The target is an HTH luxR-type domain-containing protein from Streptosporangiales, possibly just one domain of it.

Target sequence: MRVDDPTRMGLSKREAEVMELIATGHSNGEIAQRLFLSEKTVKNHVNRIYAKLGVESRDTAIGRWLGTTRSDDA

Starting nanobody, numbered sequentially along the chain: EVQLVESGGGLVQPGGSLRLSCAASGVTISDYLMGWFRQAPGKGREFVATHPTIGGEERTNYADSVKGRFTISRDNAGNSVYLQMNSLRAEDTAVYYCLFVLLRDGILLREYSYWGQGTQVTVSS

Predicted complex (target, then binder):
């Protein structure tokens, strides 16, 4: 089993799964279907992801998740 | 080894166009999520566009600040990814980096990510 790094950006395992799907272009509806959640629950996860990453938008969340981890530590 | 080489940067007037290229060696681009990031002076590196390995335009992501002006595309035969930048503005001034992240069965394996060295884009009148 692959061990997720829960200290990687501060996301829980489930939140990291949601963020991965966001980064690969999945809509909230597609994420809900894949994870067997409602779209409302997915939106709540997304809001928690944004808060944990310290971002306010999908674009900055994607940027933080994919490519700026170490250089963006402030 | 894996190498990503960006090219196509330069000095351009506002309203102008540039096309950036990122040539990959040591990997086959079809296995990767490909993207462009940029870093302006005094700022962190920011997302510009991504193109997942499988998925047409409906899975392509653009930062809001570049939508309608920039287009990411790929050439699998040439093992390259491109960023067409139109209607350039001063705020687009930055070093642009390409990024490849291994994508297997819809899962990003971020431990296997590669960056180019960057190409400077300067938009100034």
């Amino acid at each position: 089993m692959r061990v997720d790094d829960p200290t990687r950006m501060g996301l829980s395992k489930r939140e990291a799964e949601v963020m991965e799907l966001i980064a690969t272009g999945h809509s909230n509806g597609e994420i809900a279907q894949r994870l067997f959640l409602s779209e409302k629950t997915v939106k709540n996860h997304v809001n928690r992801i944004y808060a944990k990453l310290g971002v306010e938008s999908r674009d900055t969340a994607i940027g933080r998740w994919l490519g700026t981890t170490r250089s963006d530590d402030a | 080894e894996v190498q990503l080489v960006e090219s196509g940067g330069g000095l351009v007037q506002p309203g102008g166009s540039l096309r950036l290229s990122c040539a990959a060696s040591g990997v086959t681009i079809s296995d990767y999520l490909m993207g462009w990031f940029r870093q302006a002076p005094g700022k962190g590196r920011e997302f510009v566009a991504t193109h997942p390995t499988i998925g047409g335009e409906e899975r392509t992501n653009y930062a809001d600040s570049v939508k309608g002006r920039f287009t990411i595309s790929r050439d699998n035969a040439g093992n390259s990814v491109y960023l067409q930048m139109n209607s350039l503005r001063a705020e687009d001034t930055a070093v642009y980096y390409c990024l490849f992240v291994l994508l297997r069965d819809g899962i990003l394996l971020r431990e296997y990510s590669y960056w180019g060295q960057g190409t400077q884009v300067t938009v100034s009148s």

All structures and outcomes here are predictions and may differ from real binding.

The first trial is L33N+R110H. The binder's Leu33, in CDR1, rests against target Thr24 and Leu66, while its Arg110, in CDR3, lies on target Trp65 and hydrogen-bonds to that residue's backbone. Predicted affinity is far lower than that of the starting design, which remains the parent, the design to beat. No reliable pose emerges, so neither substitution can be singled out.

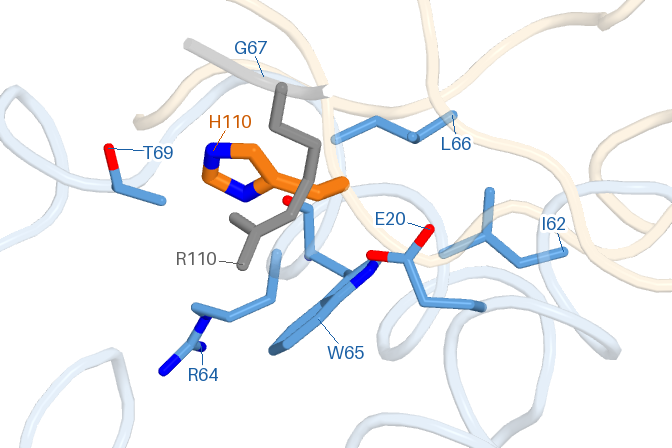
R110H, with the variant overlaid on the earlier pose near target Glu20, Trp65 and Leu66; the old side chain is gray, the new one orange and the target blue. Throughout, dashed lines are the polar contacts of just the one model drawn; a bond that most other predictions lack is treated as absent in the text.

Next comes L108F, at a CDR3 leucine lying against target Glu20 and Thr24. Of the two designs, the parent is the better predicted binder. Phe108 also reaches target Ala23 and Leu66 and makes a backbone hydrogen bond to Glu20, but the binder's Phe37 loses target Gly67. The larger ring may disturb packing elsewhere.

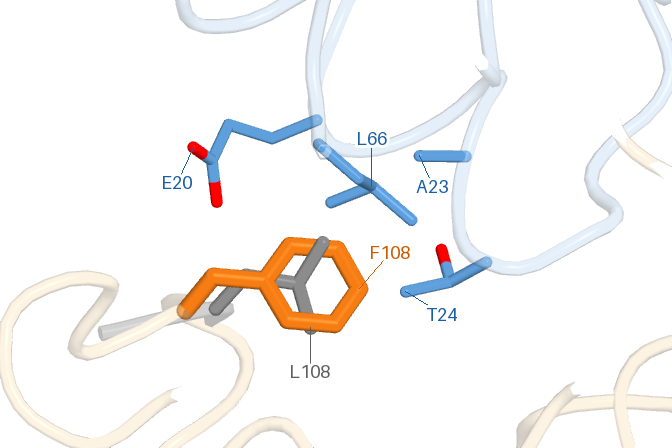
L108F beside target Glu20, Ala23, Thr24 and Leu66.

R110P+S113A replaces the arginine on target Trp65 and a CDR3 serine with no steady contact. Modelled binding is weaker than the parent's. The pose shifts, both new residues meet target Thr69, and Ala113 forms a backbone hydrogen bond with target Ser71. These contacts apparently fail to replace the hold on Trp65.

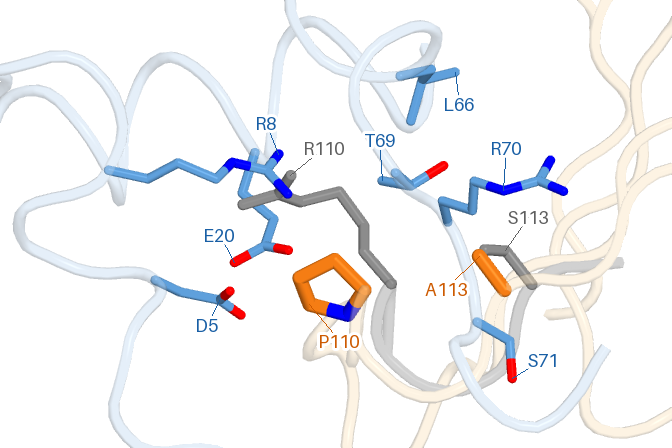
R110P+S113A near target Thr69, Arg70 and Ser71.

T53S+I107V trims a CDR2 threonine without steady contacts and a CDR3 isoleucine that grazes target Glu20. Predicted binding is preserved, and the parent stays. Ser53 is likewise unengaged and Val107 still grazes Glu20, so the lost methyl groups seem to matter little.

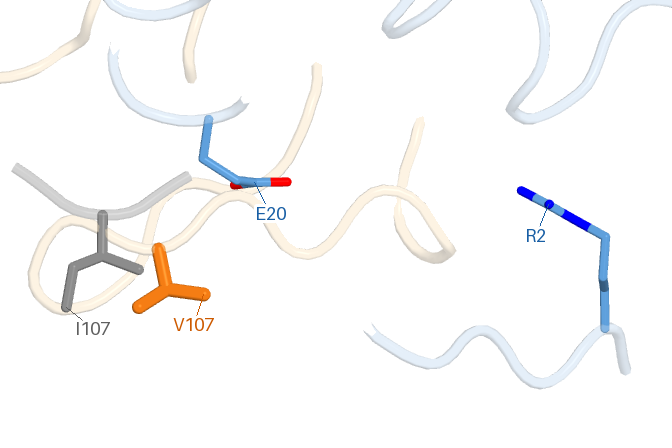
I107V near target Arg2 and Glu20.

I107V+E111T pairs the same trimming with a substitution at CDR3 Glu111, which brushes target Arg8. The complex is expected to be more stable, and this variant becomes the parent. Thr111 lightly touches target Thr7, Val107 still grazes Glu20, and the binder's Leu33 loosens from target Thr24. Its Arg110 now engages Thr7 as well. The previous trial points toward E111T as the cause, though it is never tested alone.

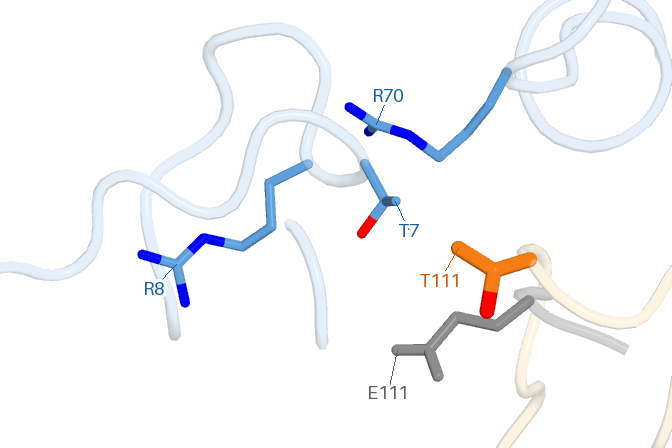
E111T near target Thr7, Arg8 and Arg70.

L108G removes the side chain lying on target Glu20 and Thr24, at a position whose backbone now also bonds to Glu20. The substitution greatly weakens predicted binding. Gly108 holds no steady contact, the pose shifts, and the binder's Leu99 and Arg110 lose target Leu66 and Thr7, respectively. The leucine probably helps seat the whole loop.

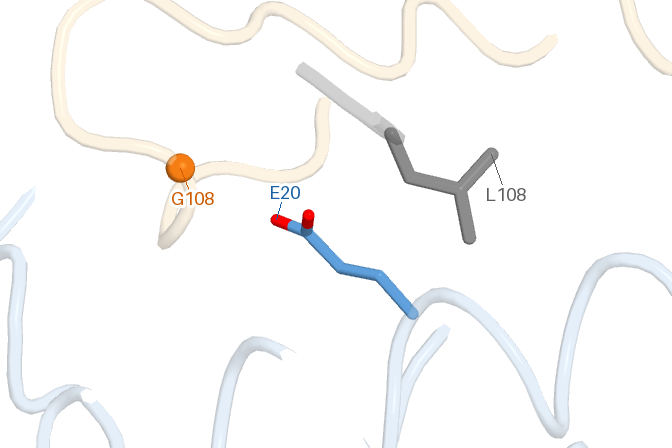
L108G near target Glu20, with the old binder overlaid on the new pose.

R59L alters a CDR2 arginine that hydrogen-bonds to the backbone of target Gly25, leans on His26 and forms a salt bridge with Glu30, close to the like-charged Arg34. Predicted affinity is similar, and the parent is kept. Leu59 retains only the His26 contact. Losing the attraction to Glu30 may be offset by relief from repulsion by Arg34.

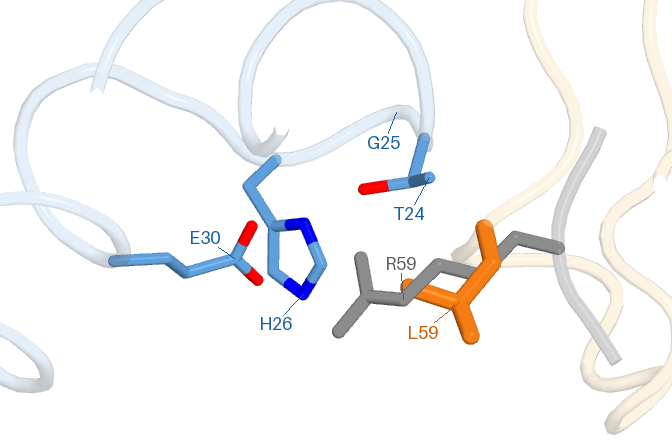
R59L beside target Gly25, His26 and Glu30.

I29S+Y114V changes a CDR1 and a CDR3 residue, neither in steady contact with the target. The variant is the better predicted binder and takes over as parent. Neither new residue engages the target, but the binder's Arg110 gains a salt bridge with target Glu20, and its Asn61 trades contact with target Gly25 for a hydrogen bond to the Ile22 backbone. The effect is presumably indirect and cannot be assigned to either substitution.

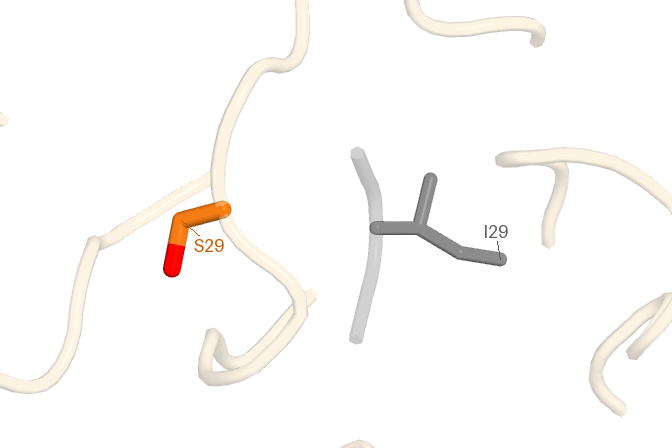
I29S, with the old binder overlaid on the new pose and no target residue close enough to draw.

R110P now comes alone. The binder's arginine lies against target Thr7 and Trp65, bonds to both backbones and pairs with Glu20. Modelled binding is weaker than the parent's. Pro110 touches only target Thr69. Proline has neither the reach, the charge nor the hydrogen-bond donors of arginine, which likely explains the loss.

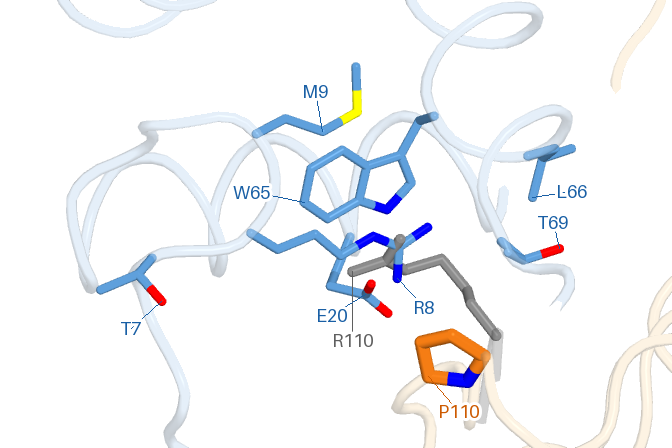
R110P near target Thr7, Glu20, Trp65 and Thr69.

L99A+L108R replaces two CDR3 leucines, the first on target Leu66 and the second on Glu20 and Thr24. Predicted binding is greatly diminished. The pose shifts, Ala99 has no steady contact, and Arg108 merely brushes target Asp4 instead of pairing with Glu20. The binder's Arg110 also loses its salt bridge. Giving up two nonpolar contacts together probably unseats the loop.

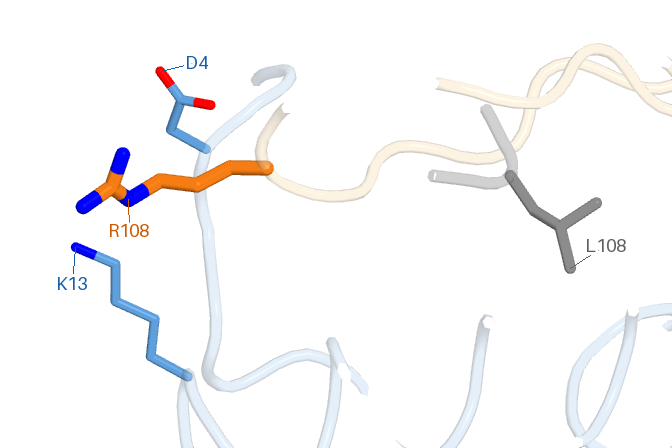
L108R near target Asp4 and Lys13, with the old binder overlaid on the new pose.

R59G+L103I changes the arginine now spanning target Thr24, Gly25, His26 and Glu30, along with a CDR3 leucine that grazes Thr24. The complex is expected to be less stable. Gly59 only brushes Gly25 and Ile103 has no steady contact, although other CDR2 residues pick up target Thr24 and Glu30. Since leucine was tolerated at 59, lost bulk is a likelier cause than lost charge, but L103I may contribute.

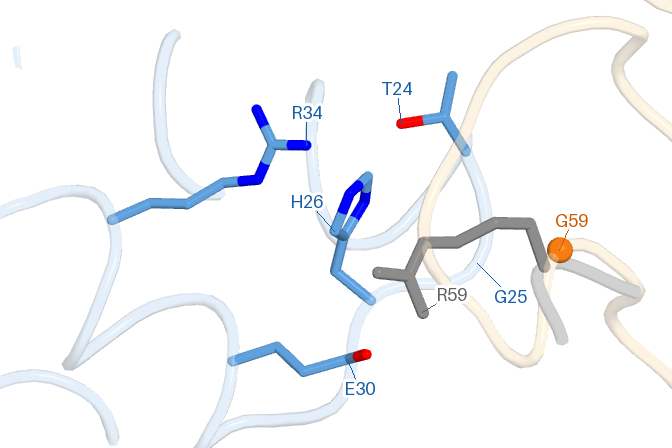
R59G near target Thr24, Gly25, His26 and Glu30.

L33P+L108H replaces one leucine that lightly touches target Ala23 and Thr24 and another lying on Glu20 and Thr24. The pair sharply weakens predicted binding. In a shifted pose, Pro33 meets Thr24 and His108 moves to target Lys13. The binder's framework also slips, with Phe37 leaving target Gly63 and Phe47 leaving Asp59 and Ile62. Either a strained CDR1 or a more polar residue at 108 could be responsible.

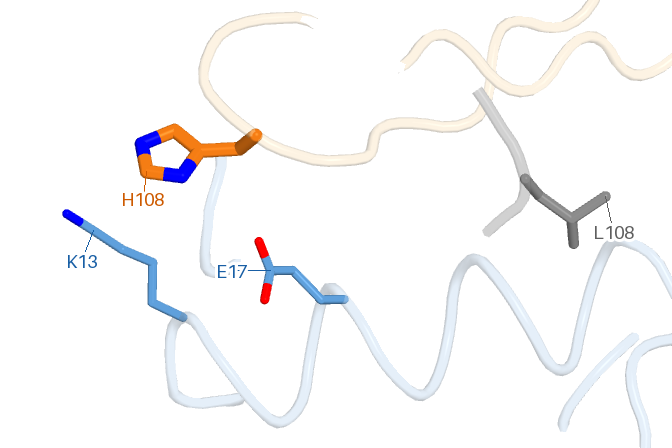
L108H near target Lys13 and Glu17, with the old binder overlaid on the new pose.

E58H+V107R alters two binder residues at the rim, which graze target Gly25 and Glu20, respectively. Predicted affinity is similar, so the parent stands. His58 has no steady contact, and Arg107 only brushes Glu20. An opposite charge nearby does not guarantee a salt bridge.

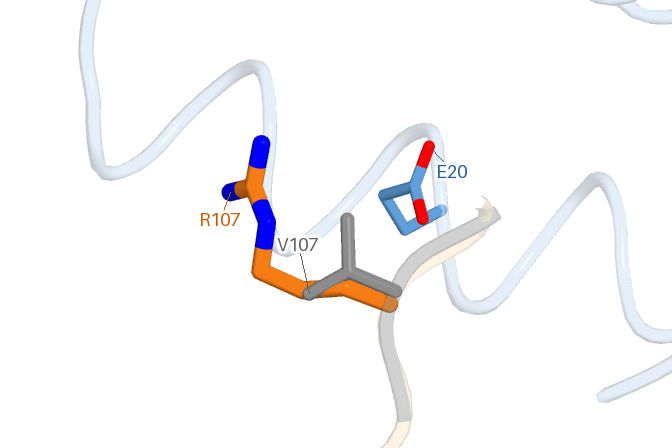
V107R near target Glu20.

P52T replaces a CDR2 proline that only skims target Thr24. Of the two designs, the variant is the better predicted binder, and it becomes the parent. Thr52 settles against Thr24, while the binder's Leu33 regains target Leu66 and its Asn61 replaces Arg59 against target Gly25. Removing the proline ring may let the backbone fit more closely.

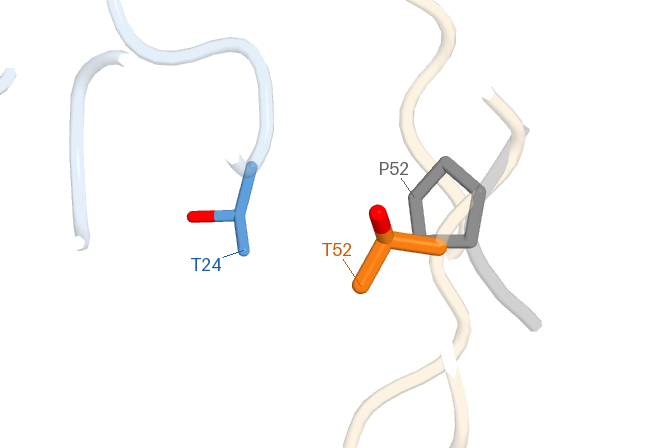
P52T beside target Thr24.

T52L+R110P changes that threonine on target Thr24 and the arginine holding Thr7, Glu20 and Trp65. Modelled binding is far weaker than the parent's. Leu52 keeps Thr24, but Pro110 turns to target Thr69 and the binder's Leu33 loses target Leu66. The drop exceeds that from R110P alone on an earlier parent, hinting that leucine at 52 adds a cost.

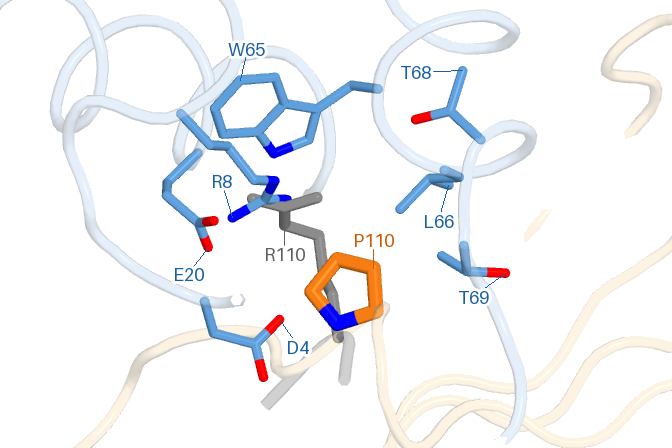
R110P near target Glu20, Trp65 and Thr69.

R110W+T111L replaces the same arginine and the neighboring threonine, which now sits against target Thr7. Predicted binding is severely diminished. Trp110 lies on target Trp65 and Thr68, and Leu111 meets target Asp4. Nonpolar contact apparently cannot make up for the lost hydrogen bonds and salt bridge, though the two substitutions are not separated.

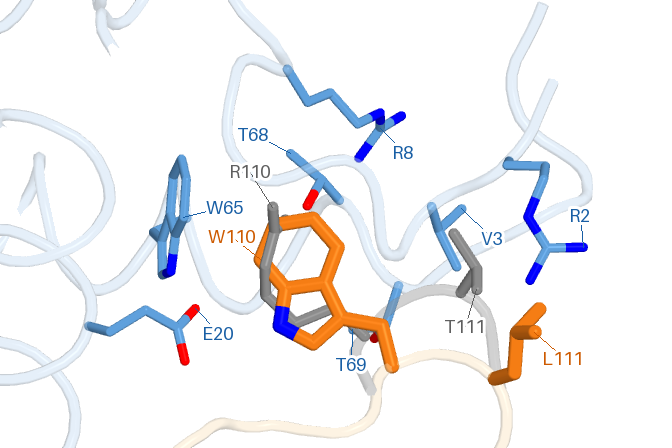
R110W+T111L near target Arg8, Glu20, Trp65 and Thr68.

R110Y exchanges only the binder's link to target Thr7, Glu20 and Trp65. The complex is expected to be much less stable. Tyr110 lies against target Arg8, Trp65 and Leu66 but makes none of the arginine's polar bonds. This suggests that filling the site is not enough, and that it needs a charged hydrogen-bond donor.

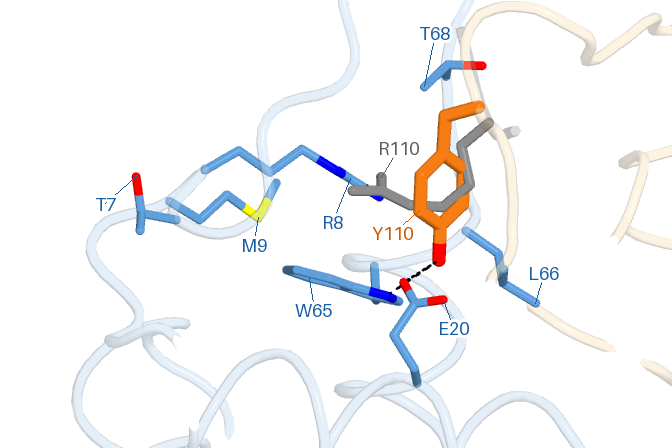
R110Y among target Arg8, Glu20, Trp65 and Leu66.

R110P+T111E replaces that arginine and restores the original glutamate in place of the threonine on target Thr7. The pair weakens predicted binding. Pro110 again meets target Thr69, and Glu111 has no steady contact. The missing arginine could account for this by itself, so little is learned about position 111.

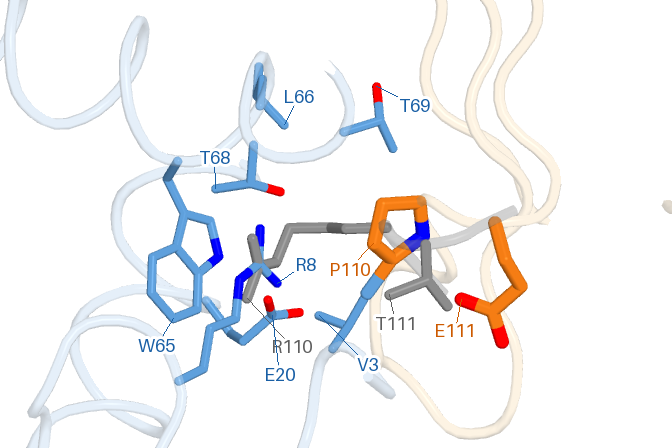
R110P+T111E near target Arg8, Glu20, Trp65 and Thr69.

R59P+R110D replaces two binder arginines, one engaging target His26 and Glu30, the other Thr7, Glu20 and Trp65. Predicted affinity is far lower. The pose shifts, Pro59 only skims target Thr24 through His26, and Asp110 touches target Thr69 near the like-charged Asp4. Both salt bridges are gone, and a negative charge probably suits the Glu20 site poorly.

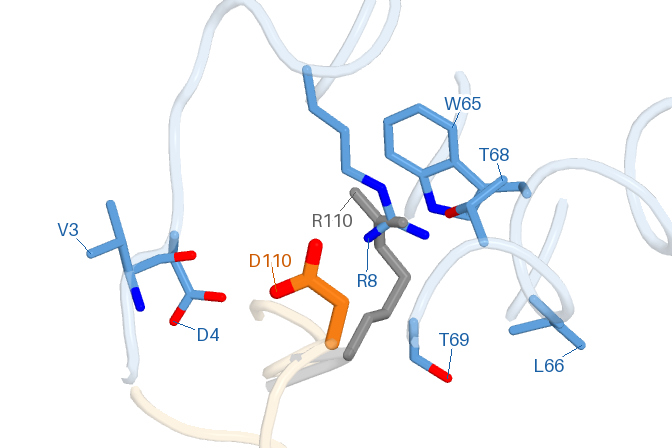
R110D near target Asp4, Trp65 and Thr69.

The best design overall is the parent established by P52T. It carries I29S+P52T+I107V+E111T+Y114V, has a confidently modelled interface, and is predicted to bind far better than the starting nanobody.

Final sequence: EVQLVESGGGLVQPGGSLRLSCAASGVTSSDYLMGWFRQAPGKGREFVATHTTIGGEERTNYADSVKGRFTISRDNAGNSVYLQMNSLRAEDTAVYYCLFVLLRDGVLLRTYSVWGQGTQVTVSS

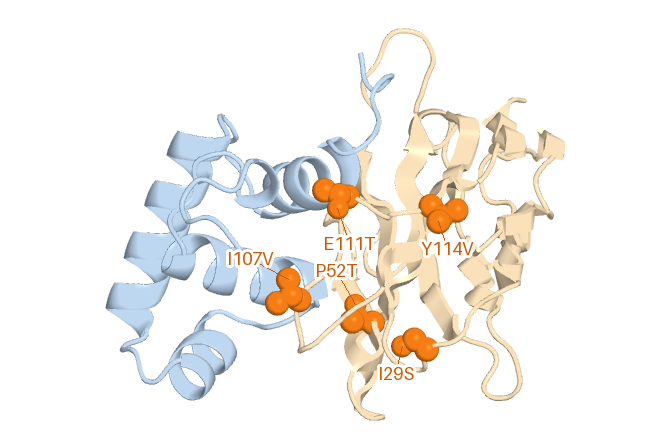
The final complex, with the target pale blue, the binder pale orange and the side chains that differ from the start as orange spheres.

The predictions favor a binder with arginine at 110, bonding to the backbones of target Thr7 and Trp65 and pairing with Glu20. They also favor leucine at 108, against target Glu20 and Thr24. Every variant that replaces either residue fares worse, even when an aromatic ring supplies new contacts. Threonine suits position 52, against target Thr24, and probably 111, against Thr7.

Around these, the modelled interface uses the binder's Leu33 and Leu99 on target Leu66, and its framework Phe37, Phe47 and Trp115 along the target helix from Asp59 to Gly67. Framework Asn61 bonds to target Ile22, Ala23 and Arg58. None of these is tested alone, so keeping them is the cautious choice. Binder position 59 accepts arginine or leucine against target His26, and the rim positions 53, 58 and 107 appear tolerant.

The predictions argue against proline, aromatic or acidic residues at 110, against stripping or enlarging the side chain at 108, and, less firmly, against glycine or proline at 59.